Fitting an antibody to a charged and greasy face of a DUF4258 protein

This site asks a binder to satisfy opposite charges while covering the hydrophobic ground between them. On the target, a bacterial DUF4258 domain-containing protein, arginines project from a helical region, while nearby strands and loops mix acidic side chains with valine, isoleucine and tyrosine. Burying any of those charges without a partner is costly.

The target sequence is: MTAKQWPAWWAWELELSPHLAKRMVDRGFTEVELRRMLEYAQGHESDVVEGRFVVAVRHAGRPWEVIVEPDGERRLLVVVTAYPVERDTP

The starting antibody Fv is: VH: EVQLLESGGGLVQPGGSLRLSCAASGFSLSIRESSWVRQAPGKGLEWVSAISDSSGSTYYADSVKGRFTISRDNSKNTLYLQMNSLRAEDTAVYYCAKSTLGYTGVGFWGQGTLVTVSS VL: DIVMTQSPDSLAVSLGERATINCKSSQSLYNSDLFENLLAWYQQKPGQPPKLLIYWADTRESGVPDRFSGSGSGTDFTLTISSLQAEDVAVYYCQQTLQYPYTFGQGTKVEIK

Modelled complex:
């Protein structure tokens, strides 16, 4: 990939719900780490759920997925969830 | 818009073969697990087979292992189920199934295609 | 294989009343990487494919009404419909997604009393 293209919503402020906060504690990542994961992301794809996107990231030496949903009305990037995935990309 | 369109069902004799297809649109089949779930007439749901998103690893219920083969053609965004050595107990509606998030079960279902194995 | 057992097999509930469906697994569904119980609930109406209601035991899928809730952990799980509506008449299935094969419960038919 010679260049990365990101939509306008990539620069929007993150919204972190109380439900995400619980998962952050359980799964061992902080808001700072989440922002860092997204900052260094290799790309994104449209998710199966319309309006959401899958952001492939790395954290703590393993691959993770961060699911985001841009909210154009509020100009916020809603972080739906983040979790490790089983595959390890070389 | 996400769509899953199954085809390939029909009437077949025991011992025969069919290949089911599921054409996906609105998303890439390579993200998240894809699977087949079946439902015999008047019965409950039975998981049949799955293919993983990245590795392409395949998994089967014991009832179909060795007879069925799941596969994916990413260039056509199509999932397949090759069914060989069909038996009467394979009679069911077969659903193409797609996860919405990792580890969550099936968020998107096709309308199903009927396979009837009649002796 | 993980065996999933639902109770009751059928349930009749008056409109506006609470419906409760239980699902028991033959082993714990807890995943320590996710810190989630990998249990899903589905609704299926006649002639239609199933519809996902709940995943990770207690998380409602987008677009599912608030009257549907999931609870439980380990081996014992519950789907609750807090105020049954006419459109909730269906068969409900639980499914474990911890390990292959991803087995379903036998289903619970919910009817209006």

HC and LC mark the antibody's heavy and light chains, each numbered sequentially rather than by an antibody scheme. All structures and effects here come from prediction, and real binding may differ. Each trial is compared with the template, the best design so far.

The first trial changes HC S to D at position 28 and D to E at position 53, and predicted binding is about the same. Position 28 has no stable contact either way. HC D53 forms a salt bridge with target R87, whereas the longer E53 lies near the like charge of target E65. That apparently costs little, and the template stays.

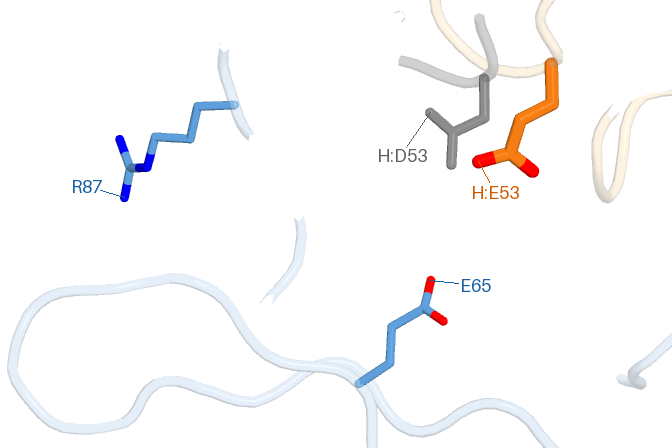
HC D to E at position 53 near target E65 and R87, with the old side chain gray, the new one orange and target residues blue. Dashes in these pictures mark polar contacts in a single prediction; a bond that most other predictions lack is treated as absent in the text.

HC Y to F at position 103, in CDR-H3, leaves the modelled interaction essentially unchanged. The tyrosine only grazes target E86, while phenylalanine rests against target R87, and LC L98 gains a backbone hydrogen bond to that arginine. The hydroxyl seems dispensable, but the mutation is not kept.

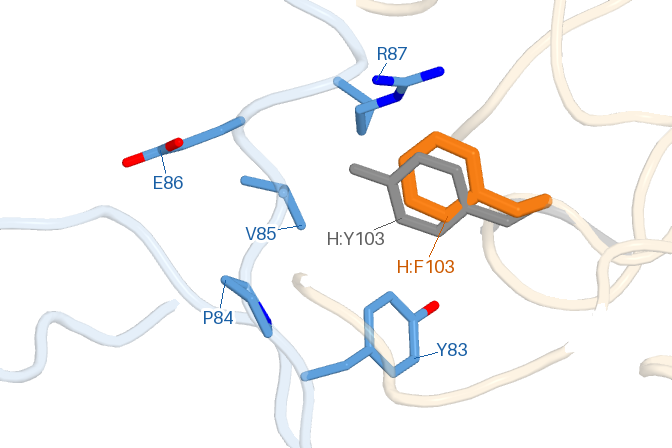
HC Y to F at position 103, beside target E86 and R87.

With HC L to Y at position 101 and F to W at position 108, the antibody is predicted to bind more weakly. In the template, HC L101 sits against target I67 and T81, and HC F108 covers target V48 and V49. The variant cannot be placed reliably, but either larger ring could crowd its patch.

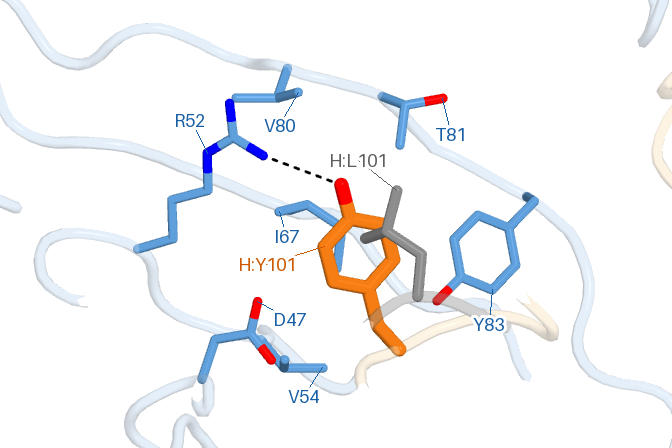
HC L to Y at position 101, near target I67, T81 and Y83.

Next come HC G to M at position 102 and LC E to Y at position 36, and the modelled interaction gets weaker. HC G102 makes a backbone hydrogen bond to target Y83, and LC E36 forms salt bridges with target R23 and R27. The new geometry is uncertain; losing the charge that faces those arginines is a plausible cause.

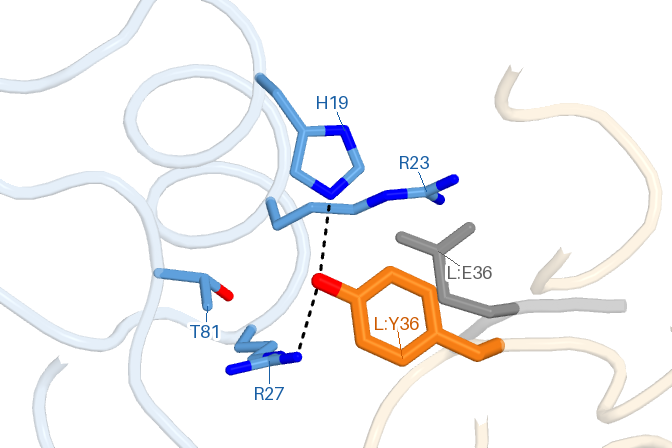
LC E to Y at position 36, near target H19, R23 and R27.

Changing HC I to K at position 31 and Y to H at position 103 weakens predicted binding. HC I31 lies against target E45 and D47, so lysine might seem a natural partner, yet no dependable complex emerges. Isoleucine's shape may matter more than charge, though the histidine could also be responsible.

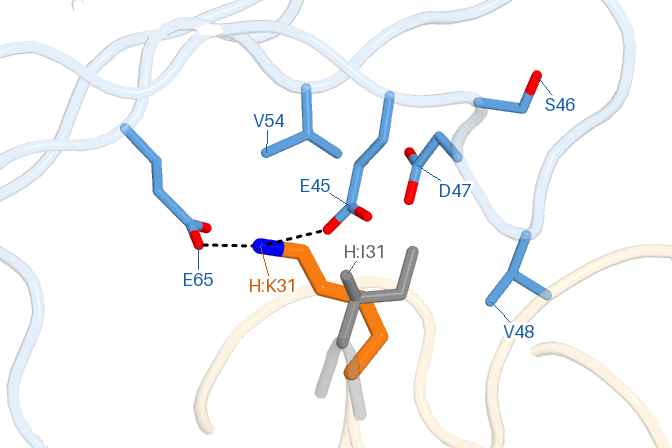
HC I to K at position 31, near target E45, D47 and V48.

HC G to Q at position 102 comes with LC T to V at position 59, and the modelled interaction gets stronger. HC Q102 keeps the backbone hydrogen bond to target Y83 and now also leans against that residue. LC V59 trades a hydrogen bond to target R23 for contact with target H19, which LC E36 and W56 now reach too. Either mutation may be responsible, and both enter the template.

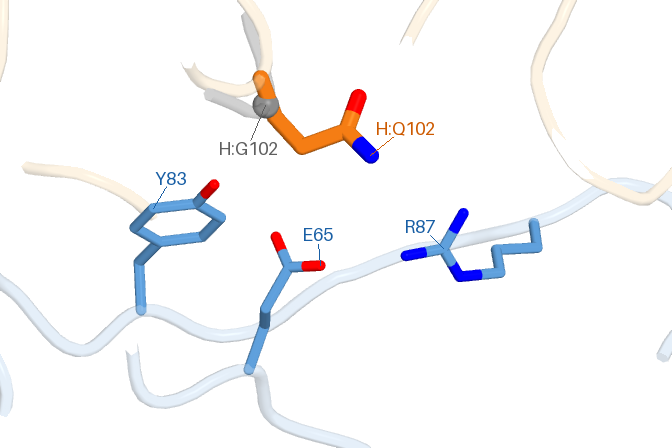
HC G to Q at position 102, near target E65, Y83 and R87.

The variant with HC R to K at position 32 and S to H at position 57 is predicted to bind more weakly. HC R32 forms salt bridges with target D47 and E65, whereas HC S57 has no lasting contact. The variant's placement is unclear, but lysine may lack the broad guanidinium group needed to span these acids.

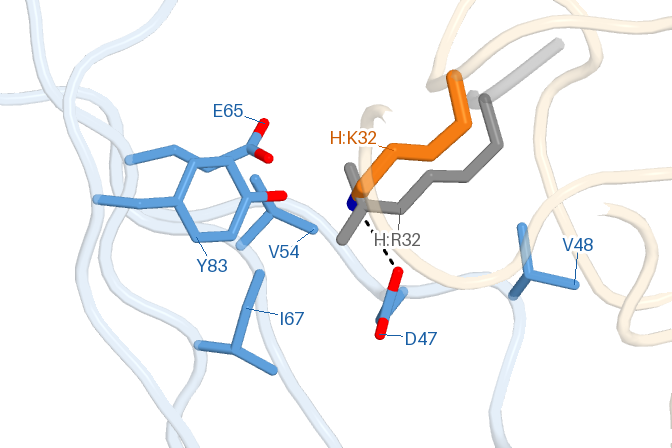
HC R to K at position 32, near target D47 and E65.

A single mutation, LC L to M at position 34, gives tighter predicted binding. Both residues make a backbone hydrogen bond to target R27 and touch target Y83. Elsewhere, HC Q102 gains a hydrogen bond to the backbone of target P84, and HC R32 loses contact with target V48. Flexible, unbranched methionine may let the neighboring loops settle better, and it is carried forward.

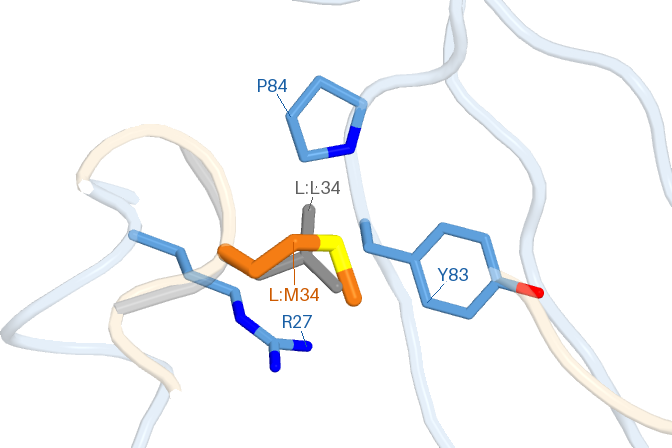
LC L to M at position 34, beside target R27, Y83 and P84.

After HC F to H at position 27 and LC F to Y at position 35, the antibody is predicted to bind more tightly. HC H27 still touches target V48, as HC R32 does once more. LC Y35 stays against target D26 and R27 and adds a hydrogen bond to the D26 backbone. The new hydroxyl may help, but it is not tested alone. The template takes both mutations.

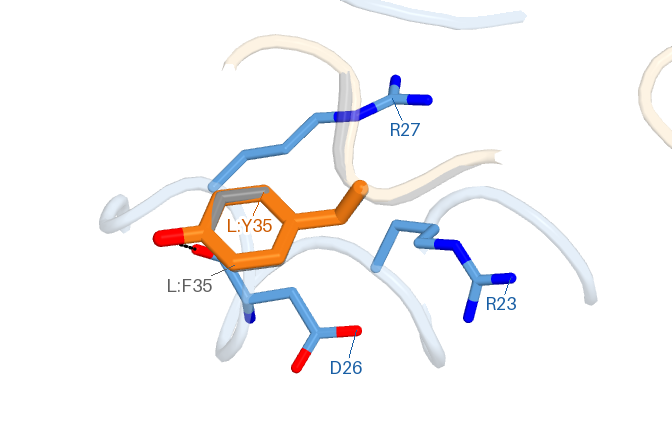
LC F to Y at position 35, beside target R23, D26 and R27.

Combining HC R to G at position 32 with LC D to E at position 33 makes the modelled interaction much weaker. Glycine cannot replace the arginine's salt bridges or its hydrogen bond to target Y83. Lengthening LC D33 might also disturb its pairing with target R62, though no trustworthy structure is available to tell.

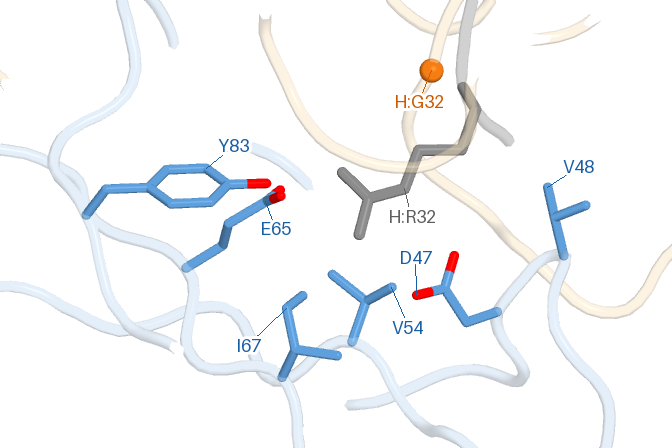
HC R to G at position 32, overlaid on the earlier design's pose near target D47, E65 and Y83.

With HC R to Y at position 32 and LC Y to F at position 35, predicted binding is far weaker. HC Y32 hydrogen bonds to target D47, but the salt bridges vanish, and LC F35 loses its hydrogen bonds to target R23 and D26. Since phenylalanine serves in earlier templates, the missing arginine is the likelier cause.

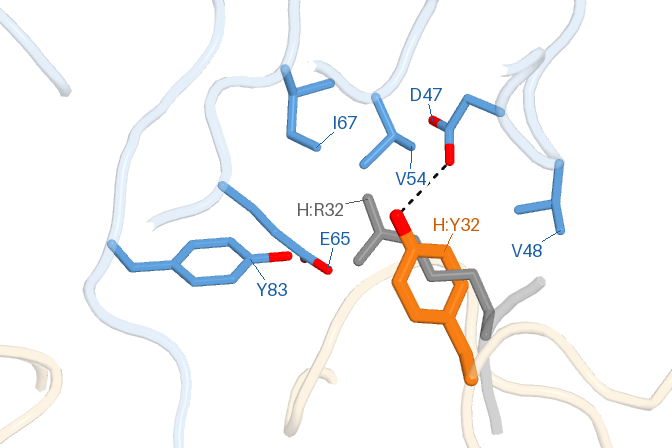
HC R to Y at position 32, near target D47, V48 and E65.

HC L to G at position 101, together with LC M to E at position 34, sharply weakens the modelled interaction. The variant finds no convincing orientation. Glycine would leave target I67 and T81 uncovered, while glutamate would put a charge where methionine meets target Y83.

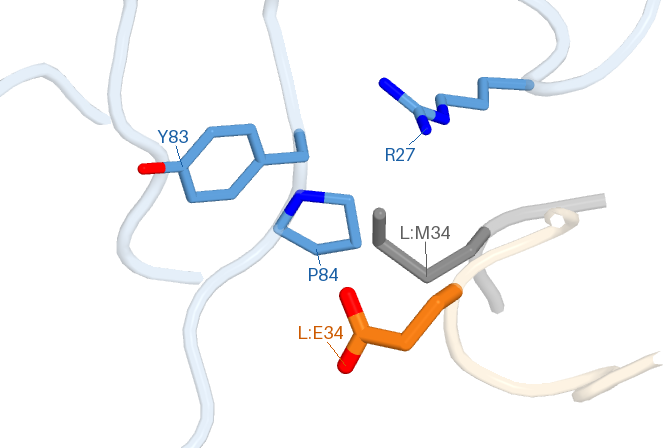
LC M to E at position 34, near target R27, Y83 and P84.

The antibody carrying HC L to K at position 101 and LC Y to R at position 35 is predicted to bind much more weakly. Its arrangement is uncertain, but lysine would bring charge to the hydrophobic target I67, and arginine could be repelled by target R23 and R27.

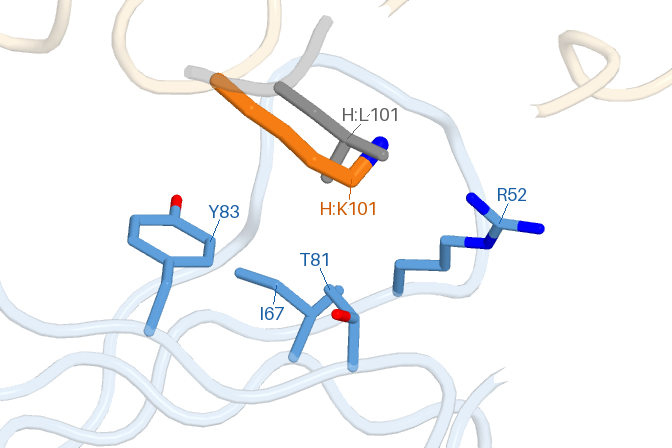
HC L to K at position 101, near target R52, I67 and T81.

For LC E to K at position 36 and W to Q at position 56, the modelled interaction gets far weaker. Lysine reverses the charge facing target R23 and R27, and glutamine removes the ring that touches target H19 and Y83. Either loss could explain the result, and the model offers no reliable structure.

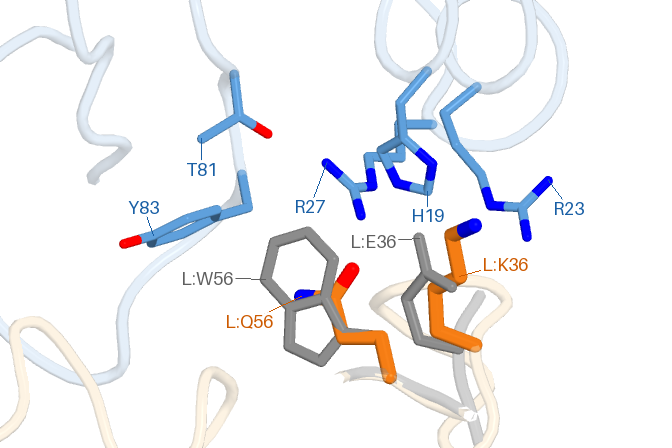
LC E to K at position 36 and W to Q at position 56, overlaid on the earlier design's pose near target H19, R23, R27 and Y83.

Changing HC S to T at position 30 and T to V at position 100 tightens predicted binding. Position 30 has no persistent contact either way. HC T100 rests on target V49, whereas V100 only skims target D47, V49 and R52, and LC W56 gains contact with target T81. These contacts do not clearly explain the gain. Both mutations join the template.

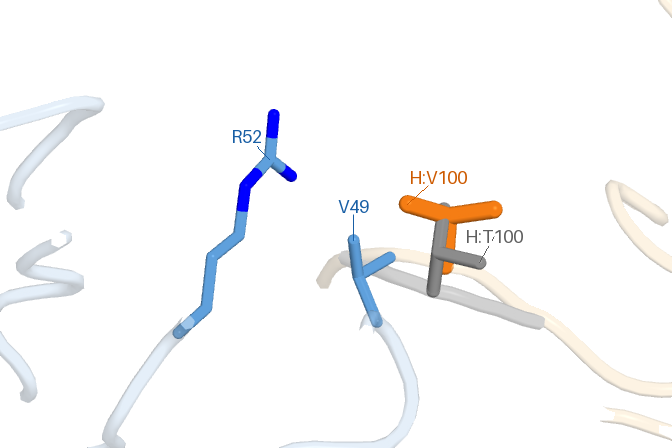
HC T to V at position 100, near target V49 and R52.

Weaker binding is predicted for HC I to Q at position 31 with LC D to S at position 58. HC Q31 exchanges contact with target E45, D47 and V48 for a hydrogen bond to the backbone of target S46. LC S58 gives up a salt bridge with target R23. The new bond apparently cannot repay these losses.

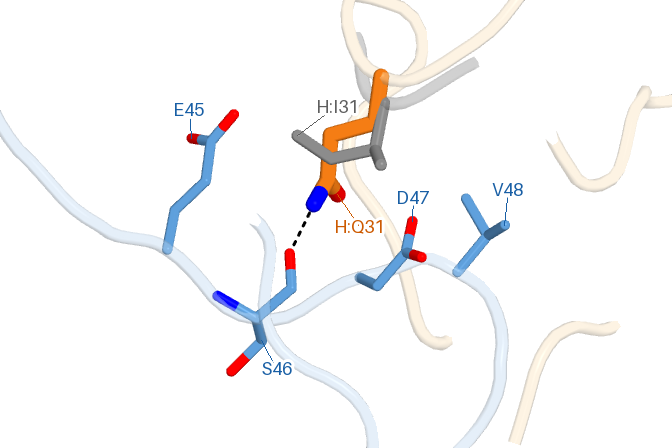
HC I to Q at position 31, beside target E45, S46, D47 and V48.

When HC Q to V at position 102 accompanies LC W to Q at position 56, the modelled interaction gets much weaker. Valine's side chain cannot hydrogen bond to the backbone of target P84, and glutamine is too small to cover target H19, T81 and Y83 as tryptophan does. With the complex poorly defined, both explanations remain tentative.

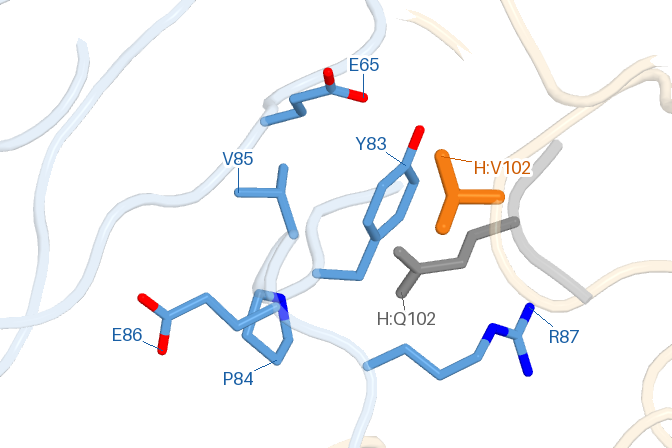
HC Q to V at position 102, near target Y83 and P84.

HC D to N at position 53 makes no appreciable difference to predicted binding. In this template the aspartate has no regular partner, and neither does asparagine, although HC S54 gains a hydrogen bond to target D88. The charge seems unimportant, and the template stands.

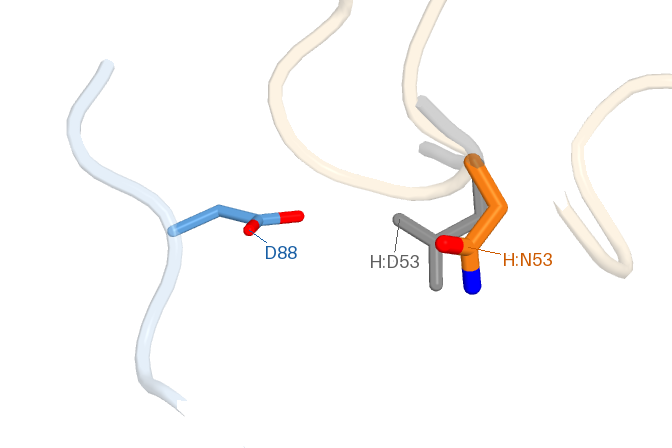
HC D to N at position 53, near target D88.

The best design carries HC H27, T30, V100 and Q102, with LC M34, Y35 and V59. It is predicted to bind far more tightly than the starting antibody, with moderate confidence in the interface.

Its sequence is: VH: EVQLLESGGGLVQPGGSLRLSCAASGHSLTIRESSWVRQAPGKGLEWVSAISDSSGSTYYADSVKGRFTISRDNSKNTLYLQMNSLRAEDTAVYYCAKSVLQYTGVGFWGQGTLVTVSS VL: DIVMTQSPDSLAVSLGERATINCKSSQSLYNSDMYENLLAWYQQKPGQPPKLLIYWADVRESGVPDRFSGSGSGTDFTLTISSLQAEDVAVYYCQQTLQYPYTFGQGTKVEIK

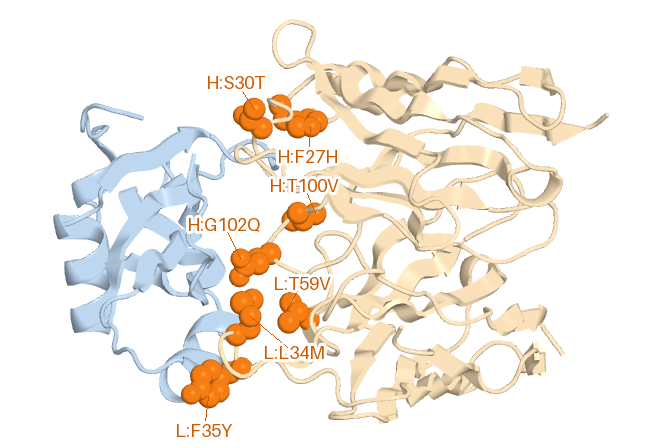
The final complex, with the target pale blue, the binder pale orange and side chains that differ from the start as orange spheres.

The predictions favor matching each charged region with its opposite: arginine at HC 32 for target D47 and E65, and acids at LC 36 and 58 for the helical arginines and at LC 33 for target R62. Between them, they favor close nonpolar contact, with HC L101 on target I67 and T81, HC I31 and F108 around target V48, and LC W56 across target H19, T81 and Y83. Methionine at LC 34 has the most direct support, while HC Q102 and LC Y35 belong to favorable pairs of mutations. HC 53 and 103 tolerate conservative changes.

Although the unfavorable mutations all come in pairs, the pattern argues against replacing HC R32 or LC W56, removing the acids facing target R23, putting polar residues at HC 31, and resizing or charging HC L101.